Scientist: How does a binder grip a surface where acidic side chains, normally surrounded by water, lie beside aromatic rings and exposed backbone? That is the problem this site on an ecdysozoan protein-disulfide reductase poses.

The target is: DKVVGLYFSAHWCPPCRQFTPVLRDFYGELEDSGEFEVVFVSFDRSEADLKKYMDEAHGDWYYVPFGSPKIQELATKYGVSGIPALIIIKGDGKEITKNGRADVQGKPPKAALSAWKAA

The starting nanobody is: EVQLVESGGGLVQPGGSLRLSCAASGFPVSRRGVGWFRQAPGQEREFVAAILRHQGRTDYSDSAEGRFTISRDNAKNTVYLQMNSLKPEDTGVYFCARKAKGGTIRDYDVWGQGTQVTVSS

Structure prediction before any mutation:
Amino acid sequence: DKVVGLYFSAHWCPPCRQFTPVLRDFYGELEDSGEFEVVFVSFDRSEADLKKYMDEAHGDWYYVPFGSPKIQELATKYGVSGIPALIIIKGDGKEITKNGRADVQGKPPKAALSAWKAA
Amino acid sequence: EVQLVESGGGLVQPGGSLRLSCAASGFPVSRRGVGWFRQAPGQEREFVAAILRHQGRTDYSDSAEGRFTISRDNAKNTVYLQMNSLKPEDTGVYFCARKAKGGTIRDYDVWGQGTQVTVSS
């Protein structure tokens, strides 16, 4: 029953750099439970930039490797046209909401998780 | 109670090898990143290597890259640092540490007592 946040982001993007620590703190409240996971889907333009961004700002979560066709596949599948974007999905890939960023900013982590699981 | 206990240090000649162990209790090493740091006398503790929770992701300092390998045995709840081609400048006390919850990959919250590594002829 895991909920996954697909986090579309890049180091060159100032709003992304502002949001990433908020998501990191949110994730930290939930990461030991095993019920919520984040996958970083990077729009960075080099592997070095991707890794620098992760090292400087990200939590200990998953990422799609630089150069993977999954980056564009996931962006297309979930209709991502701008970043930062946080798309909340079930473990099988079914979309729960495109408003994950707002949920993270507006709700306590356990409340957000409960709402996502009930959907 | 969360504890980390290092072992495997010792005296070795330049060019030699050592394998350090970090035995963890109170948390599964599969669920939290674990890092190795070292400290020479009179110097600040410096990052050596880390193994993170996901995707087999590892990170190495410039001085460790190519010579040291970090690994994890979930069944034994232990993280290892294989150190090859040792140099006198690798001498120091080696600590393992658990990555902090909610921080970046550079934040650690629980530390072991350390194991001494001495590389000299």
């Amino acid at each position: 029953d895991k909920v996954v946040g697909l986090y579309f982001s890049a180091h060159w993007c100032p709003p992304c750099r502002q949001f990433t620590p908020v998501l990191r703190d949110f994730y930290g409240e939930l990461e030991d439970s095993g019920e919520f996971e984040v996958v970083f889907v990077s729009f960075d333009r080099s592997e070095a930039d991707l890794k620098k961004y992760m090292d400087e700002a990200h939590g200990d979560w998953y990422y799609v490797p630089f150069g993977s066709p999954k980056i564009q596949e996931l962006a297309t599948k979930y209709g991502v046209s701008g970043i930062p974007a946080l798309i909340i999905i079930k473990g099988d890939g079914k979309e729960i909401t495109k408003n994950g960023r707002a949920d993270v900013q507006g709700k306590p982590p356990k409340a957000a998780l409960s709402a996502w699981k009930a959907a | 109670e969360v504890q980390l206990v290092e072992s495997g240090g010792g005296l070795v000649q330049p060019g030699g090898s050592l394998r350090l162990s970090c035995a963890a209790s109170g948390f599964p090493v599969s669920r939290r990143g674990v890092g190795w740091f070292r400290q020479a006398p009179g110097q600040e503790r410096e990052f050596v290597a880390a193994i993170l929770r996901h995707q087999g992701r590892t990170d190495y300092s410039d001085s460790a890259e190519g010579r040291f390998t970090i690994s994890r045995d979930n069944a034994k709840n232990t993280v290892y640092l294989q150190m090859n081609s040792l140099k006198p400048e690798d001498t120091g006390v080696y600590f393992c540490a658990r990555k902090a919850k909610g921080g970046t990959i550079r934040d650690y919250d629980v530390w072991g007592q350390g194991t001494q590594v001495t590389v000299s002829s």

Colleague: Every structure and binding outcome here is computed, not measured. Numbering is sequential along each chain.

Scientist: In the binder's CDR2, L52 rests against target D60. What does the replacement L52R do?

Colleague: Predicted binding is weaker. Arginine meets D60 without forming a salt bridge, and binder R57 loses target M54, suggesting that the longer side chain disturbs its neighbour.

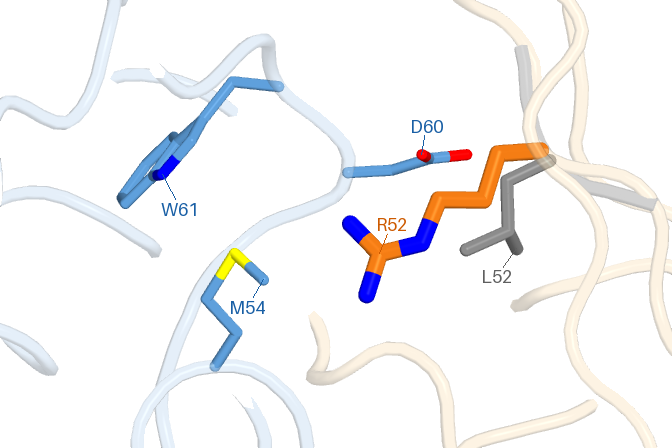
L52R near target M54, D60 and W61, with the old side chain gray, the new orange and target residues blue. Throughout, dashed lines are the polar contacts of just the one model drawn; the text follows the consensus of the predictions, so the two can differ.

Scientist: And L52S, at that same contact?

Colleague: It is also predicted to diminish binding. Serine hardly reaches target D60, and binder R57 loses its salt bridge to target D55. Leucine may help position the loop.

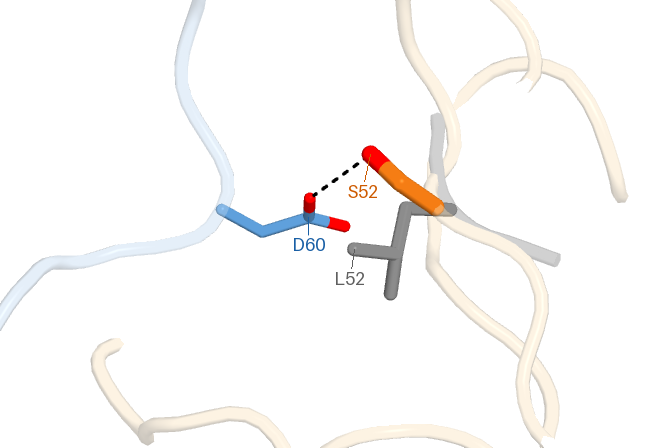
L52S beside target D60.

Scientist: In CDR2, R53 bonds to target Y27, E31, E37 and D60; Q55 lies against target Y62 and Y63; R57 meets target M54 and D55. What about R53E, Q55S and R57V?

Colleague: Predicted binding is far weaker, with no reliable placement of the binder. Reversing a charge among acids is a plausible cause, though the three replacements cannot be separated.

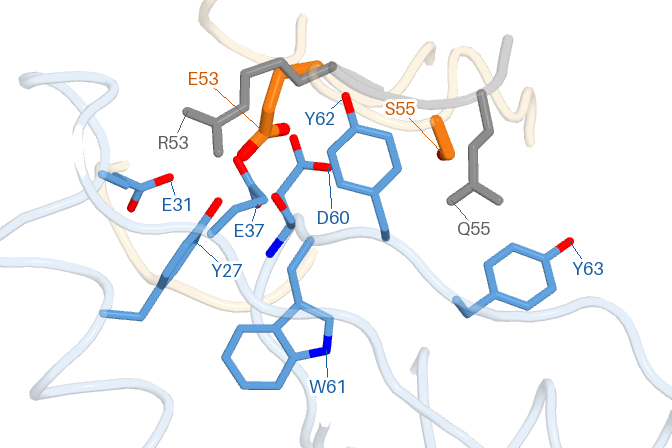
R53E and Q55S overlaid on the earlier pose, near target E31, E37, Y62 and Y63.

Scientist: G103 in CDR3 grazes target R24, H58 and G59. How does G103R fare?

Colleague: The modelled interface deteriorates. Arginine gains no firm contact, and binder R32 loses its salt bridge to target D32. Repulsion from target R24 may contribute.

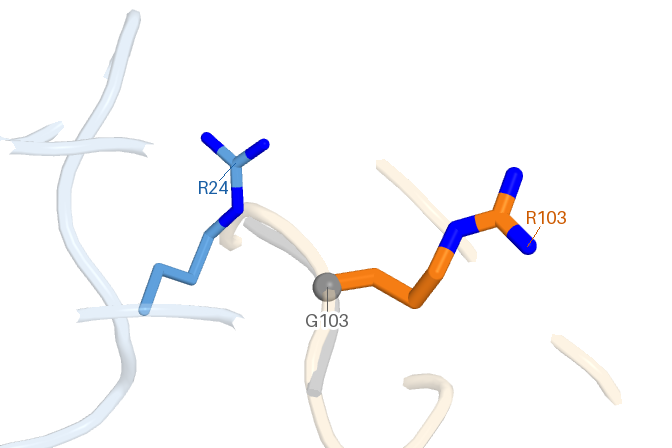
G103R beside target R24.

Scientist: Binder G102 bonds through its backbone to target E31. What if G102Y accompanies R53H, at the CDR2 position that pairs with target E31 and E37?

Colleague: This step is predicted to diminish binding greatly. Tyrosine reaches target D25, G28 and E29, but histidine keeps only the backbone bond to target D60. The added packing apparently cannot replace the lost polar contacts.

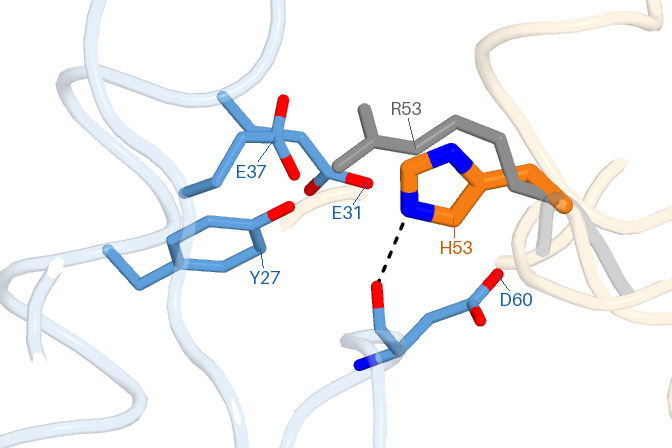
R53H among target Y27, E31, E37 and D60.

Scientist: G33 in CDR1 skims target D60, R57 engages target M54 and D55, and T104 in CDR3 rests on target R24 and A57. What follows G33L, R57S and T104Q?

Colleague: The modelled interface deteriorates sharply, leaving no trustworthy pose. Crowding or the loss of arginine's charge could be responsible.

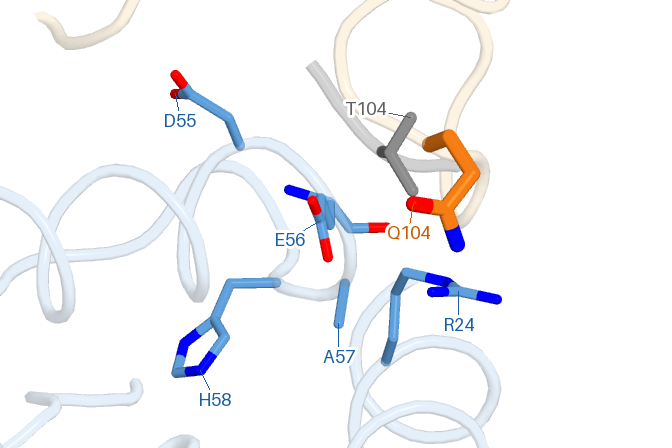
T104Q overlaid on the earlier pose, near target R24 and A57.

Scientist: Binder R57 and CDR3's R106 both form salt bridges with target D55. What about R57G with R106K?

Colleague: Predicted binding is much weaker. Glycine makes no lasting contact and lysine scarcely reaches D55, so losing both bridges probably matters.

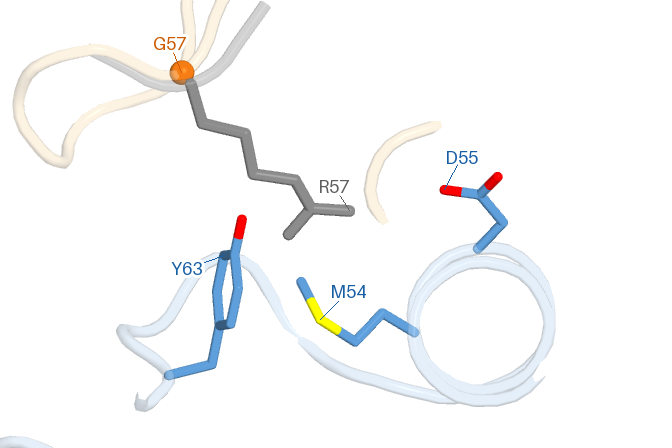
R57G near target M54, D55 and Y63.

Scientist: H54 in CDR2 touches target W61 and Y62, K101 in CDR3 touches target G28, E29 and E31, and T104 meets target R24 and A57. How do H54K, K101H and T104D fare?

Colleague: They are predicted to diminish binding severely, and the pose is uncertain. Removing a ring from the aromatic patch and bringing an acid to an acidic surface may both hurt.

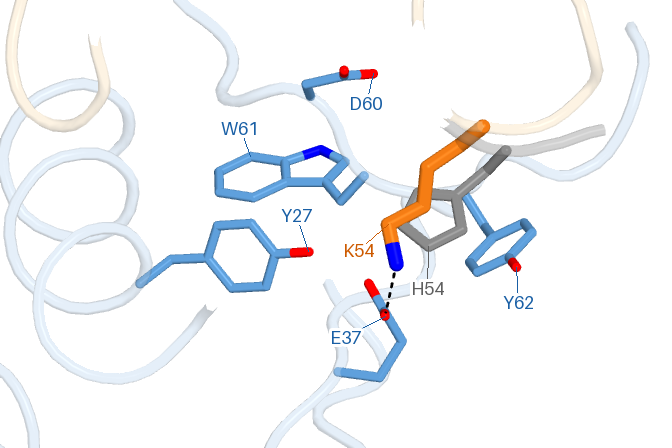
H54K near target E37, W61 and Y62.

Scientist: I105 in CDR3 leans on target D55. What does I105S do?

Colleague: Predicted binding is stronger, making this the current lead. Serine only brushes D55. Binder R53 trades its salt bridge with target E37 for one with target D60, while binder R32 loses its own. Removing a greasy group from beside a carboxylate may be the benefit.

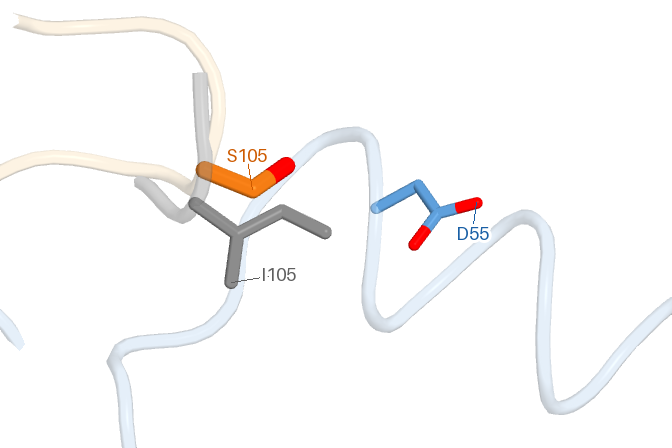
I105S beside target D55.

Scientist: Binder L52 and CDR3's K99 rest against target D60, while R53 bonds to target Y27, E31 and D60. What about L52R, R53K and K99R?

Colleague: The modelled interface improves, and all three join the current lead. R52 forms a salt bridge with target D55. K53 retains its partners, though not the D60 salt bridge, while R99 pairs with D60 and bonds to target H58's backbone. The charges seem better distributed. Since L52R alone hurt the starting design, its effect probably depends on its surroundings.

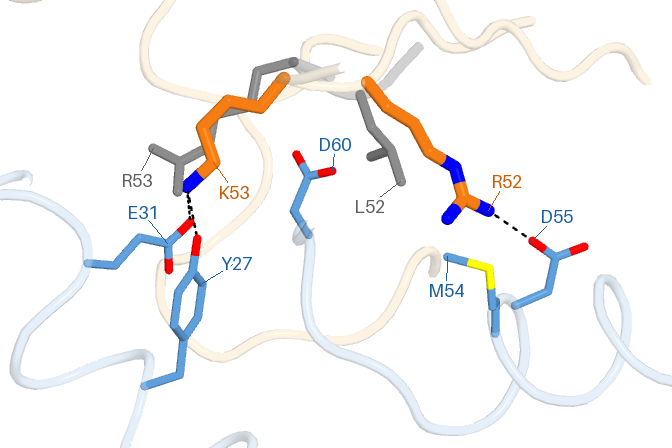
R53K and L52R near target Y27, E31, D55 and D60.

Scientist: Binder R57 now bonds to target W61's backbone and lies against target Y63; T104 still meets target R24 and A57. What follows R57Y with T104E?

Colleague: Predicted binding is far weaker. Tyrosine contacts target K51, D55 and Y63, but glutamate hardly meets R24, and binder G102 loses its backbone bonds. The new acid may unsettle CDR3, although tyrosine could share the blame.

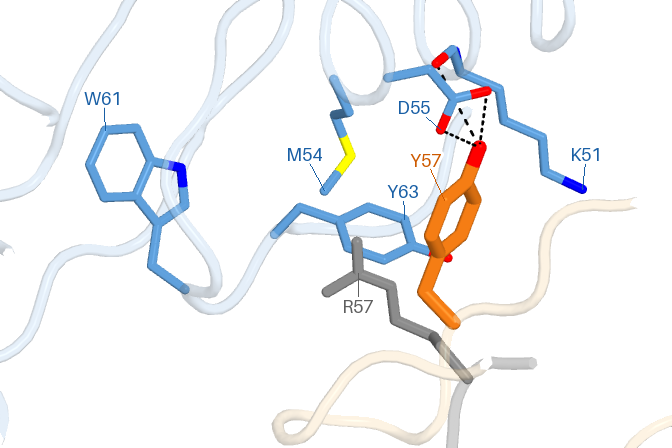
R57Y near target K51, D55, W61 and Y63.

Scientist: Binder Q55 engages target Y62 and Y63, and R99 holds target H58 and D60. How about Q55P with R99H?

Colleague: The modelled interface deteriorates markedly. Proline has no stable contact and histidine only skims D60. Losing two anchors together is the likely reason.

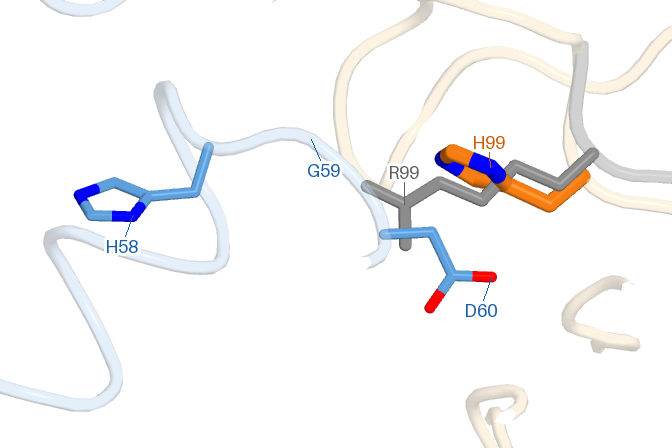
R99H near target H58, G59 and D60.

Scientist: Binder K101 now touches target G28, with T104 against target R24 and A57. What do K101T and T104S do?

Colleague: They are predicted to diminish binding. T101 keeps G28 and adds target E31, but S104 loses A57 and merely grazes R24. The methyl group of T104 may supply useful packing.

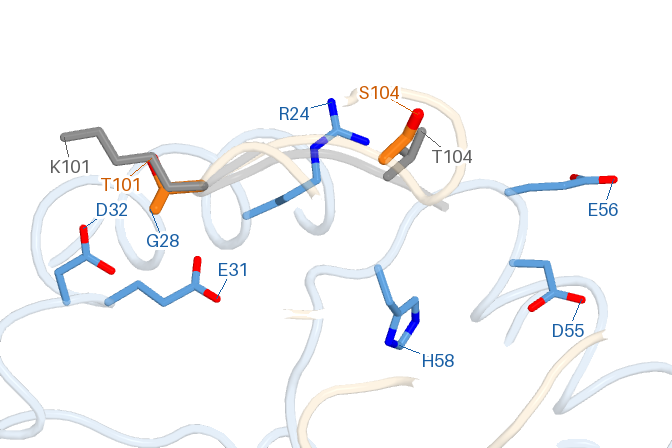
T104S and K101T near target R24, G28 and E31.

Scientist: Binder R52 pairs with target D55, R99 with target D60, and G102's backbone bonds to target R24 and E31. What about R52K, R99I and G102Q?

Colleague: Predicted binding is much weaker, and no dependable pose emerges. Isoleucine cannot form a salt bridge, and glutamine may strain a loop suited to glycine, but neither cause is isolated.

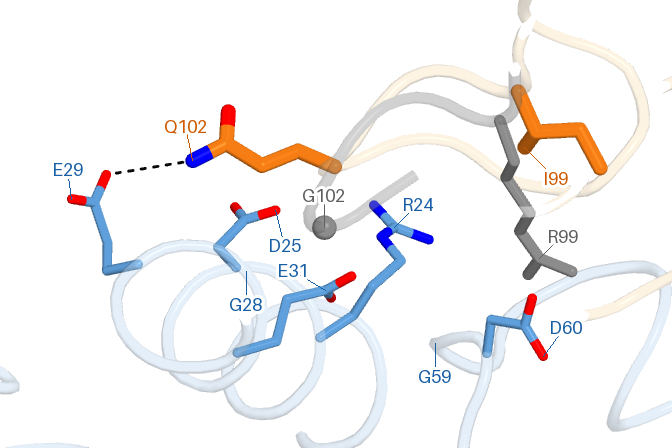
G102Q and R99I near target R24, E31 and D60.

Scientist: D59 in CDR2 sits near target D55, another negative charge. How does D59F fare?

Colleague: The modelled interface deteriorates. Phenylalanine removes the like-charge pairing and finds no consistent partner. The contacts do not explain the decline.

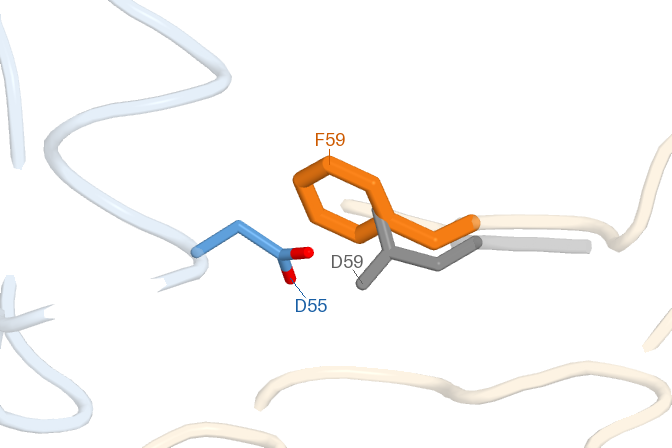
D59F near target D55.

Scientist: R31 in CDR1 bonds to target D32's backbone, and binder K101 rests on target G28. What follows R31K with K101A?

Colleague: This step is predicted to boost binding, and both enter the current lead. Each keeps its contact, so the gain has no evident explanation, though alanine appears sufficient against G28.

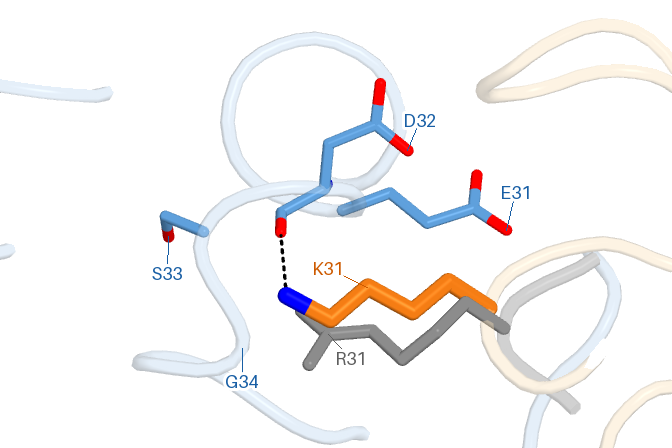
R31K near target E31 and D32.

Scientist: Which design is best overall?

Colleague: The one carrying R31K, L52R, R53K, K99R, K101A and I105S. Its predicted binding is far stronger than at the start, and its interface is modelled with confidence.

Its sequence is: EVQLVESGGGLVQPGGSLRLSCAASGFPVSKRGVGWFRQAPGQEREFVAAIRKHQGRTDYSDSAEGRFTISRDNAKNTVYLQMNSLKPEDTGVYFCARRAAGGTSRDYDVWGQGTQVTVSS

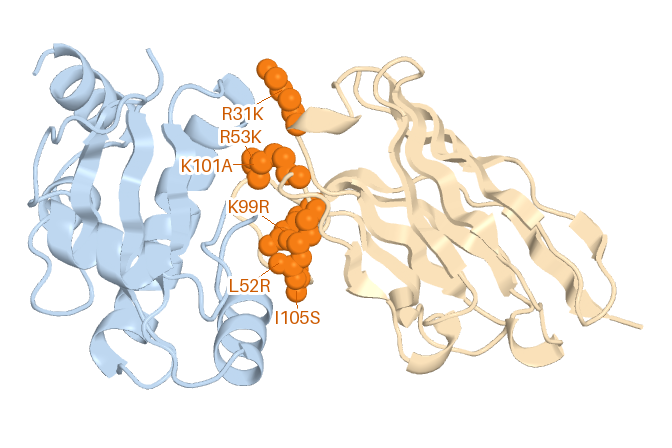
The final complex, with the target pale blue, the binder pale orange and changed side chains as orange spheres.

Scientist: What does this target want from a binder?

Colleague: The predictions favor positive side chains placed against particular acids: binder R32 at target D32, R52 at target D55, K53 at target E31, and R99 at target D60. They also favor keeping binder H54, Q55 and R57, which combine packing with hydrogen bonds along target W61 to Y63. In CDR3, they favor small residues: A101, G102 and G103, then T104 for packing and S105, which finally bonds to target D55's backbone.

They disfavor acids at binder positions 53 and 104, bulk at 102 and 103, removal of R57 or R99, and phenylalanine at 59. Most of these preferences come from combined replacements, so the role of any single residue remains an inference.